The helical surface of the heterocyst frequency control protein PatD poses a problem of mixed chemistry. Leucine, tyrosine and tryptophan side chains offer nonpolar surface to bury, but they lie among histidines, amides and charged groups that are costly to strip of water. A binder has to cover the former while leaving the latter solvated or suitably paired.

PatD target sequence: MLEVNNLFNQIERCSYLKTAQTDNKNIEALADTWNNYLKTLHEAIAESNTAKQIAQRDYEKVQALAIAWEKQMQVALTNSSEEEVRQALAHKQIYTARARQLKTLVERHIIHISTLKTQLAYWENQPYSQVS

Starting minibinder, 63 residues forming two helices: SLIQLLIYLIELLAYFWKKKKRLRKKMAEKGDSDEEDDKEIKKTTKQIIETQKAIEEVMKKLQ

The two are predicted to dock like this:
Amino acid sequence: MLEVNNLFNQIERCSYLKTAQTDNKNIEALADTWNNYLKTLHEAIAESNTAKQIAQRDYEKVQALAIAWEKQMQVALTNSSEEEVRQALAHKQIYTARARQLKTLVERHIIHISTLKTQLAYWENQPYSQVS
Amino acid sequence: SLIQLLIYLIELLAYFWKKKKRLRKKMAEKGDSDEEDDKEIKKTTKQIIETQKAIEEVMKKLQ
Repeated sequence: MLEVNNLFNQIERCSYLKTAQTDNKNIEALADTWNNYLKTLHEAIAESNTAKQIAQRDYEKVQALAIAWEKQMQVALTNSSEEEVRQALAHKQIYTARARQLKTLVERHIIHISTLKTQLAYWENQPYSQVS
Repeated sequence: SLIQLLIYLIELLAYFWKKKKRLRKKMAEKGDSDEEDDKEIKKTTKQIIETQKAIEEVMKKLQ
């Protein structure tokens, strides 16, 4: 009789402890998941900033080439060299089109970075992100 | 449990952001966006918005 009651109390205590341990594991898993998501946003921002800087640098190089071919075209006009004008114009048009594409790419990176920063700020201000 | 559902939804949200990143890299390598790539990015953006709403709903139930 006494052994049965003692064993029953031990079984109930173990069940309570397992339940509490499970709740703590779920809370820890949620916090880890939240932190991994925030880390994902931070990494995306850093990668997009690097890609933007590369595209901007390439844009500046290609724009300088377009300007150089514009100057060559003006020299060829002064020399009345029809073939040199035609070739300089063709090169200018190619580099101008490429510069336009690179400018669009830079603008896309700027918008994406802004979106990611807004998302990061939204999640950092949620009350559940501060629960320990 | 609601906590397990929330974990799943946050993991799903991270997946969609990573997918959007991969799609944007693919478009940048092409130099132009085509109609199919634009459709997939819009679909992924909609999935992000829907997942965020689901997370907000689960968080309300946890109160």

All structures and binding outcomes described here are computational predictions, and none comes from an experiment. Each mutant is made from the best design so far and compared with it. Residues belong to the binder unless attributed to the target, PatD.

## Mutant 1: I7→V and E11→K

This pair of first-helix mutations is predicted to bind more weakly than the starting design. I7 originally rests against target A29, L30 and T33, whereas E11 only grazes target T33. The shorter valine may cover that patch less well, but the mutant cannot be placed reliably, and the charge reversal could also contribute.

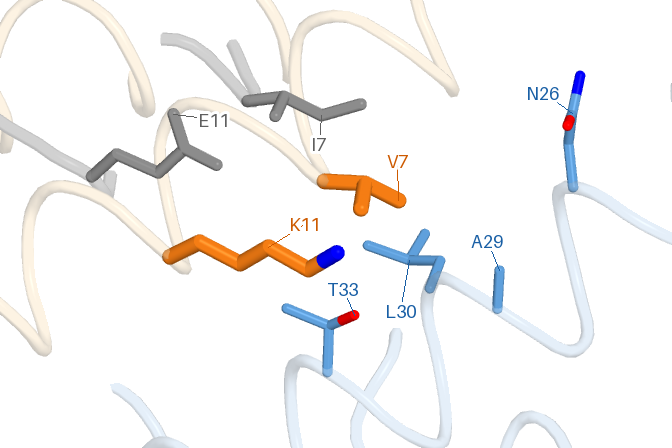
I7→V and E11→K beside target N26, A29, L30 and T33, with old side chains in gray, new ones in orange and target residues in blue. In every panel, a dashed line is a polar contact in that particular model; some don't hold up in repeat predictions, and the text doesn't count them.

## Mutant 2: I7→Q and E56→I

The mutant underperforms in silico. Glutamine brings a polar amide to the largely nonpolar patch that I7 covers, while isoleucine in the second helix cannot reproduce the hydrogen bond from E56 to target Y122. Either could be costly, although the new contacts are too uncertain to tell.

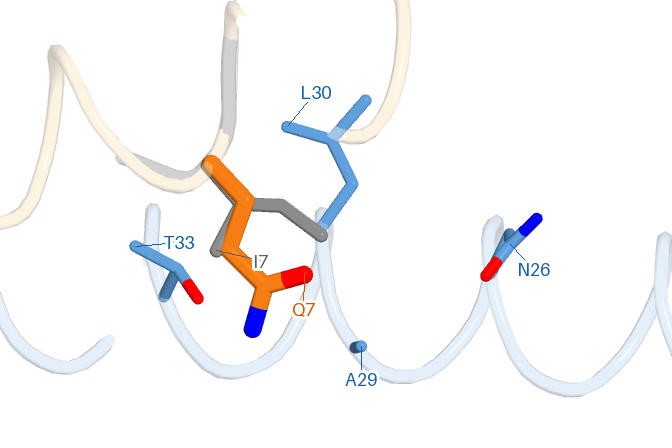
I7→Q, superimposed on the earlier design's pose, with target N26, A29, L30 and T33.

## Mutant 3: I3→A and G31→S

Weaker binding is predicted for this combination. I3 lies against target N26 and L30, while G31, in the connecting loop, scarcely reaches target Q101. Trimming isoleucine to a methyl group plausibly sacrifices buried surface, but no dependable bound structure is available to confirm this.

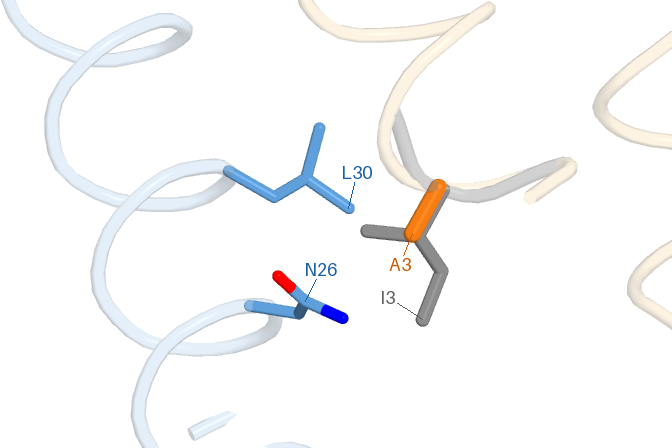
I3→A, overlaid on the earlier design's pose, with target N26 and L30.

## Mutant 4: L13→V and R24→Q

These mutations underperform the starting design in silico. In that design, L13 contacts the rings of target Y37 and W123, and R24 hydrogen-bonds to target H109 and H112. Both replacements are shorter and may fail to reach those partners, though the mutant's position on PatD is unresolved.

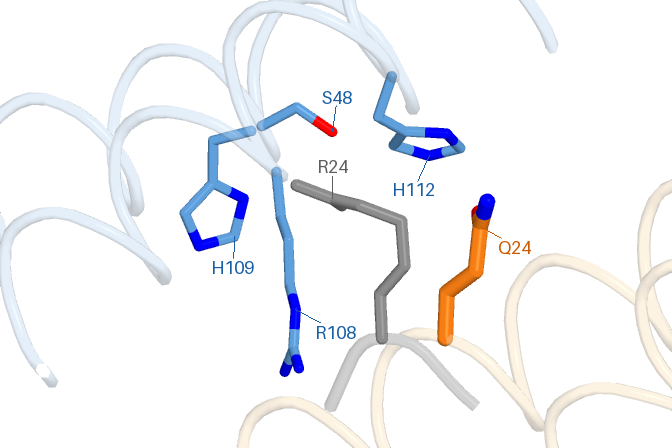
R24→Q with target S48, R108, H109 and H112.

## Mutant 5: K21→I and I55→K

This exchange is expected to bind more weakly. Isoleucine cannot keep the salt bridge between K21 and target E47, and lysine puts a charge where I55 meets the indole of target W123. With no trustworthy model of the complex, the two possible penalties cannot be separated.

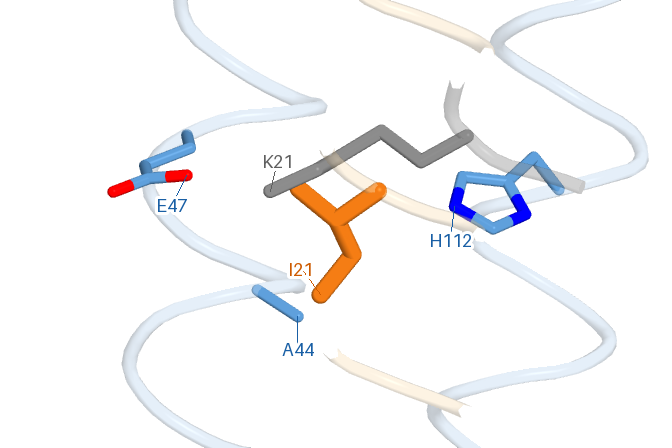
K21→I with target A44, E47 and H112.

## Mutant 6: I10→Y, R24→E and Q52→S

The triple mutant underperforms in silico, so the starting design remains the best so far. Tyrosine may crowd the site that I10 occupies among target T33, W34 and Y37. The other mutations reverse the charge beside the target's histidines and shorten the side chain that hydrogen-bonds to target Q119. No reliable binding geometry emerges to show which matters.

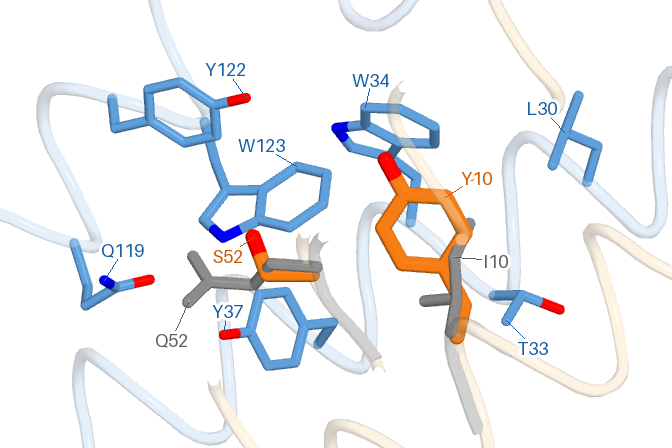
I10→Y and Q52→S, placed on the earlier design's pose, with target L30, T33, W34, Y37, Q119, Y122 and W123.

## Mutant 7: K21→T and I55→M

This mutant is predicted to bind far more tightly and becomes the best design so far. Position 21 gives up its salt bridge to target E47, and the compact threonine instead touches target A44 and hydrogen-bonds to target H112. M55 keeps the contact with target W123.

The binder also shifts. A14 meets target T40 and the G31 backbone hydrogen-bonds to target R98, although Q52 loses its bond to target Q119 and R24 approaches the like charge of target R108. Threonine's combination of methyl and hydroxyl groups may favor this arrangement, but neither mutation is tested alone.

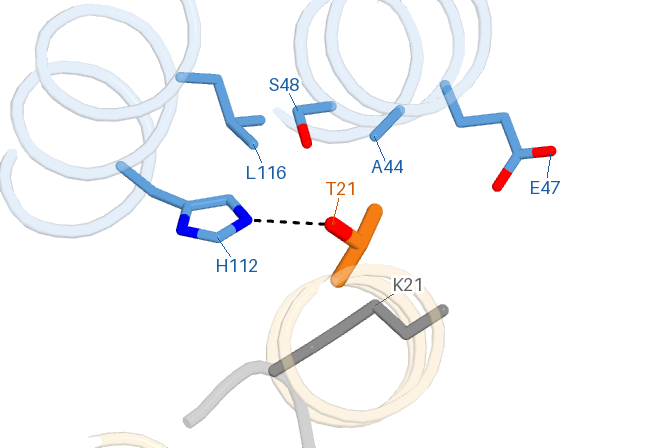
K21→T with target A44, E47, S48, H112 and L116.

## Mutant 8: S1→I and Q4→A

Predicted binding is much weaker with these amino-terminal mutations. Both original residues only brush target N26. Afterwards, I1 grazes target S15 and A4 has no persistent partner. Such marginal contacts do not explain so large a loss.

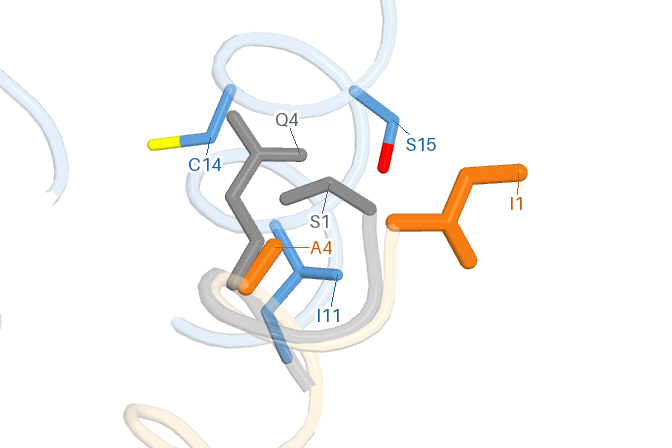
S1→I and Q4→A, with the old binder overlaid on the new pose, near target I11, C14 and S15.

## Mutant 9: I10→L and K61→Y

The mutant performs about as well in silico as the best design so far and is not retained. Leucine contacts target T33, W34 and Y37 just as isoleucine does, suggesting that either isomer fits. Y61 reaches target S15, where lysine has no stable contact, without evident net benefit.

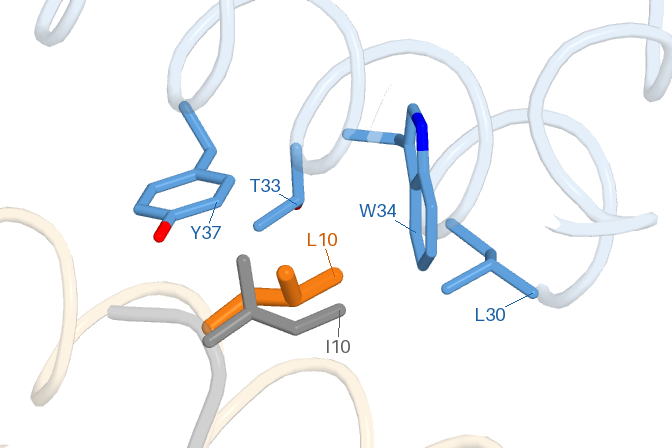
I10→L with target L30, T33, W34 and Y37.

## Mutant 10: D32→K and Q47→E

Predicted binding is essentially unchanged, and neither mutation is kept. Loop residue D32 skims target R98, Q101 and L105, whereas lysine skims only the last. Position 47 has no lasting target contact in either form. Both charge changes probably lie too far toward the periphery to matter much.

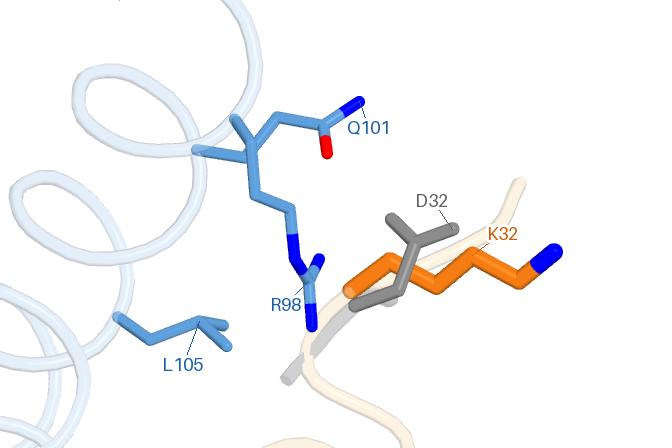
D32→K with target R98, Q101 and L105.

## Mutant 11: R24→N and M55→I

This pair outperforms mutant 7 in silico and is carried forward. R24 lies against target R108 and H112, bringing two positive charges together. Neutral asparagine keeps the backbone hydrogen bond to target H109 and settles against that residue, although S33 loses a hydrogen bond to target R108. Relief of repulsion is a reasonable explanation, but the restored I55, still against target W123, may contribute.

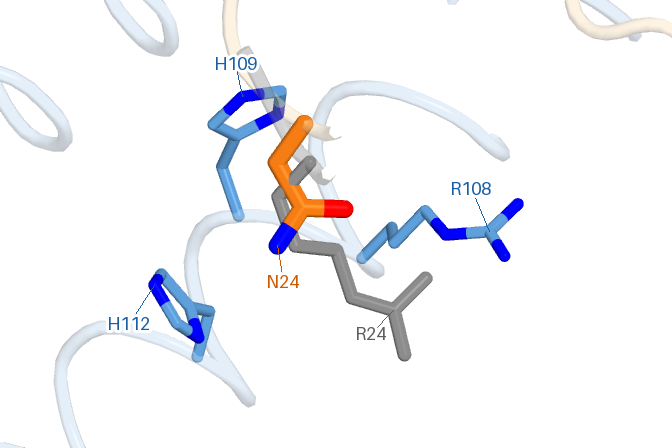
R24→N with target R108, H109 and H112.

## Mutant 12: K18→Q and D32→T

Computed binding stays level with that of mutant 11, which remains the best design so far. Glutamine preserves the contact of K18 with target T40, which suggests that this contact needs no charge. T32 stays at the fringe, near target R98 and L105, and A14 gains a contact with target Y37.

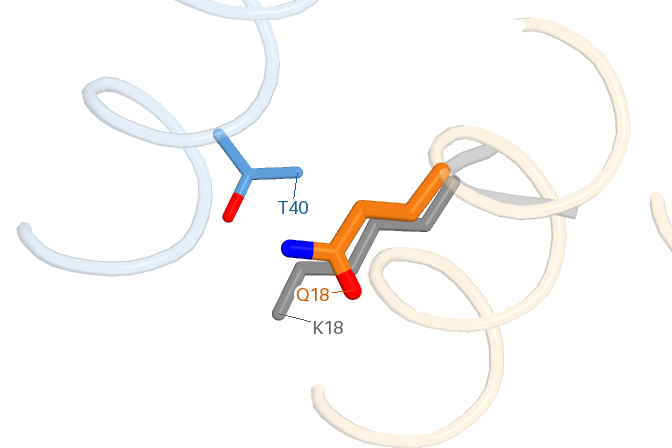
K18→Q with target T40.

## Mutant 13: I10→V, K20→Y and K61→E

The mutant underperforms by a wide margin in silico. V10 retains target T33 and Y37 as partners and adds target W34, Y20 replaces lysine against target H112, and position 61 stays clear of PatD. Elsewhere, K25 loses contact with target A51. A bulky ring at position 20 might disturb the seating of the helix, but the local contacts identify no single cause.

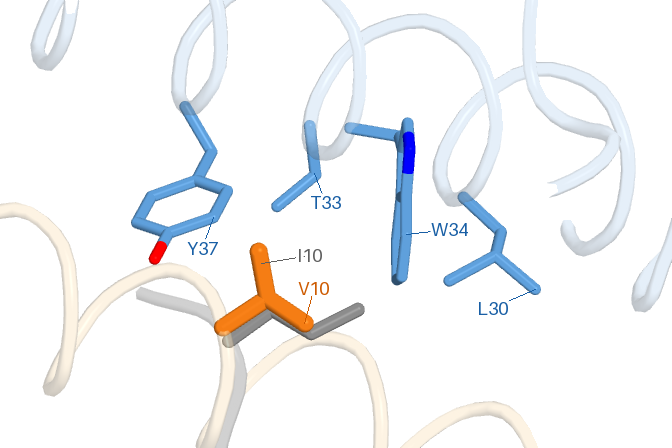
I10→V with target L30, T33, W34 and Y37.

## Mutant 14: I10→T, D38→E and K61→D

These mutations leave predicted affinity about the same and are not adopted. Threonine, branched like isoleucine, still meets target T33 and Y37. E38 preserves the salt bridge from D38 to target R108, and D61 has no regular partner. Tolerance of a small residue at 10 and an acid at 61 points indirectly to K20→Y as the liability in mutant 13.

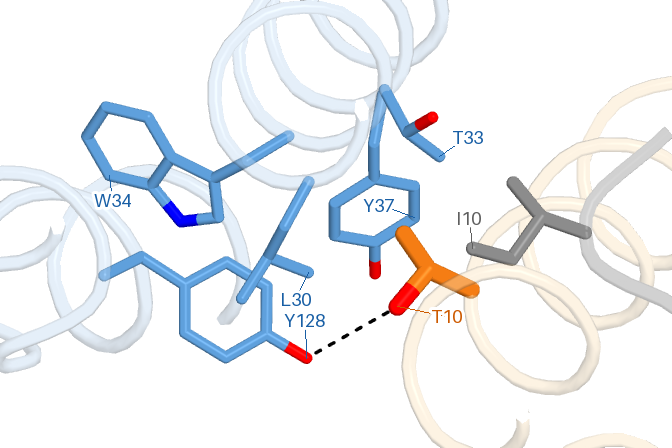
I10→T with target L30, T33, W34, Y37 and Y128.

## Mutant 15: W17→I and T21→L

The mutant is predicted to bind far more weakly. W17 spans target Y37, L41, H112, T115, L116 and Q119 and hydrogen-bonds to that tyrosine, whereas isoleucine reaches only target L116. L21 touches target A44 and E47 but lacks threonine's hydrogen bond to target H112.

The binder shifts, separating K25 and A28 from target A51 and breaking the backbone bond between N24 and target H109. Loss of the broad indole probably matters, although its effect is confounded with loss of the hydroxyl.

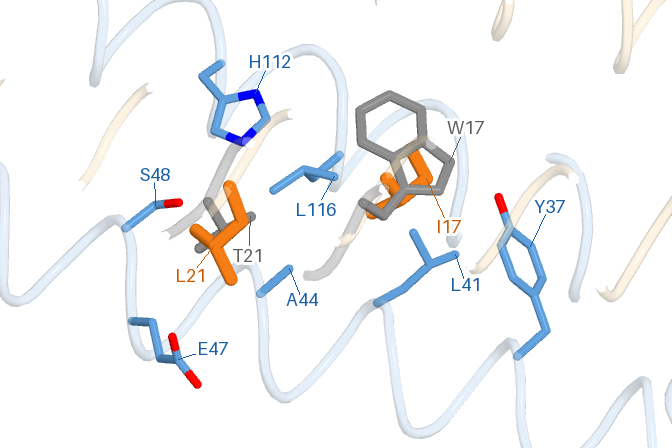
W17→I and T21→L with target Y37, L41, A44, E47, S48, H112 and L116.

## Mutant 16: L6→M, I10→Q and L62→F

In silico, this combination underperforms severely. M6 still contacts target L30, and Q10 lies among target T33, W34 and Y37, where burying an amide may be costly. L62 only grazes target C14, but phenylalanine engages target L7, Q10 and I11. Meanwhile, N24 trades its contacts with target H109 for a hydrogen bond to target H112, and E11 leaves target T33. New contacts at one end may thus compromise the fit at the other.

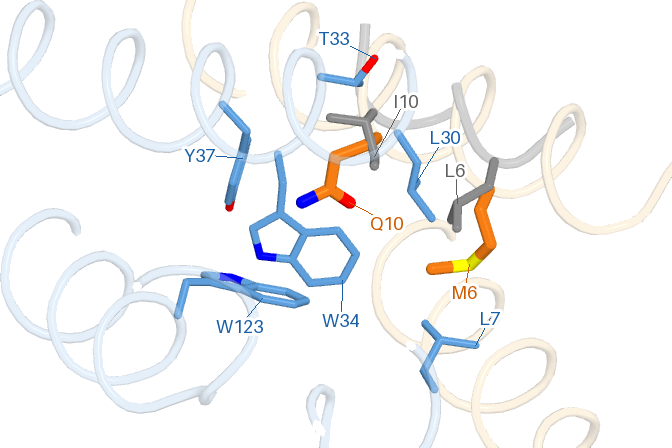
I10→Q and L6→M with target L7, L30, T33, W34, Y37 and W123.

## Mutant 17: Q4→E and K20→Y

Much weaker binding is computed for this pair. Position 4 still just reaches target N26, position 20 still lies against target H112, and A28 gains a contact with target H109, so the contacts offer little explanation. K20→Y recurs here from mutant 13, but Q4 is also replaced in mutant 8, leaving both mutations suspect.

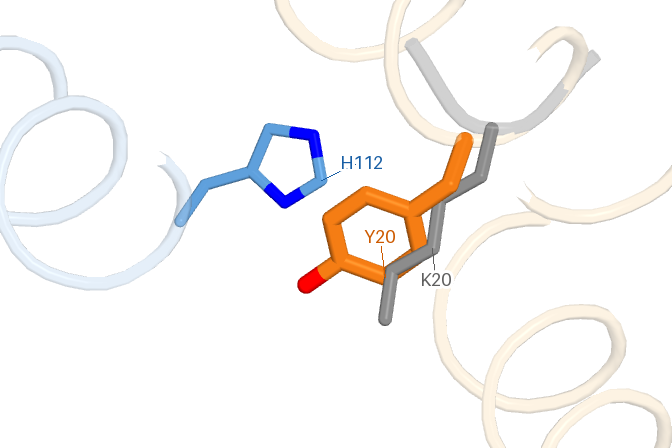
K20→Y with target H112.

## Mutant 18: I10→L, N24→M and D32→M

The mutant is predicted to bind more tightly than mutant 11, and all three mutations are kept. M24 preserves the backbone hydrogen bond to target H109 and extends its packing from that residue to target R108 and H112. It plausibly supplies reach like arginine's without the repulsive charge.

L10 adds target W34 to its partners, M32 only brushes target L105, and M59 gains target W123 as E11 leaves target T33. The neutral result with I10→L in mutant 9 makes M24 the likelier contributor, without isolating it.

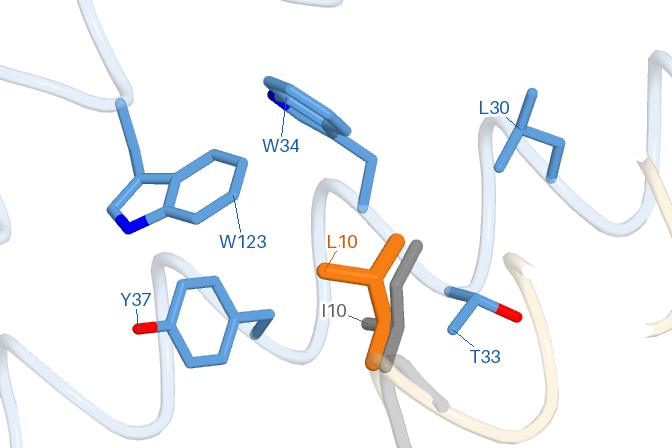
I10→L with target L30, T33, W34, Y37 and W123.

## What PatD asks of a binder

Mutant 18 is the best design overall and is predicted to bind far more tightly than the starting design, from which it differs by I10→L, K21→T, R24→M and D32→M.

Final sequence: SLIQLLIYLLELLAYFWKKKTRLMKKMAEKGMSDEEDDKEIKKTTKQIIETQKAIEEVMKKLQ

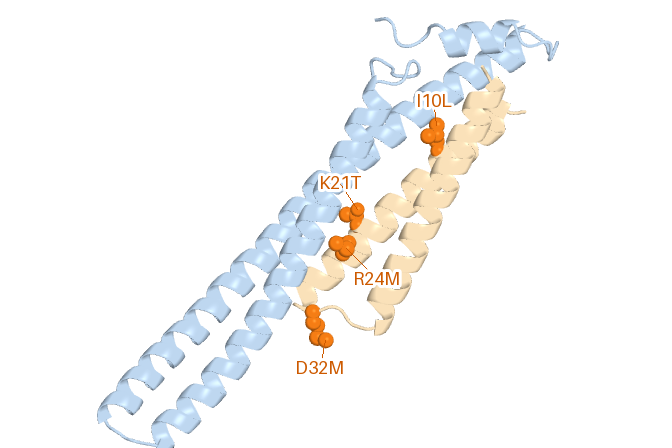
The final complex, with the target in pale blue, the binder in pale orange and side chains that differ from the start as orange spheres.

The predictions favor an interface carried mainly by the first helix. Aliphatic residues at 3, 6, 7, 10 and 13 cover the target surface around L30, T33, W34 and Y37, with position 10 also tolerating threonine. Tryptophan at 17 bridges the target's helices, a small hydroxyl-bearing residue at 21 pairs with target H112, and a long, uncharged, nonpolar side chain suits position 24. The second helix adds an acid at 38 for target R108, Q52 for a hydrogen bond to target Q119, and nonpolar residues at 55 and 59 against target W123.

Because every mutant combines several changes, the cautions remain inferences. The predictions disfavor shortening the aliphatic residues at 3, 7 and 13, placing glutamine at 7 or 10, and introducing tyrosine at 10 or 20. They also argue against replacing Q4 or W17, against isoleucine or leucine at 21, and against a charge at 24 or 55.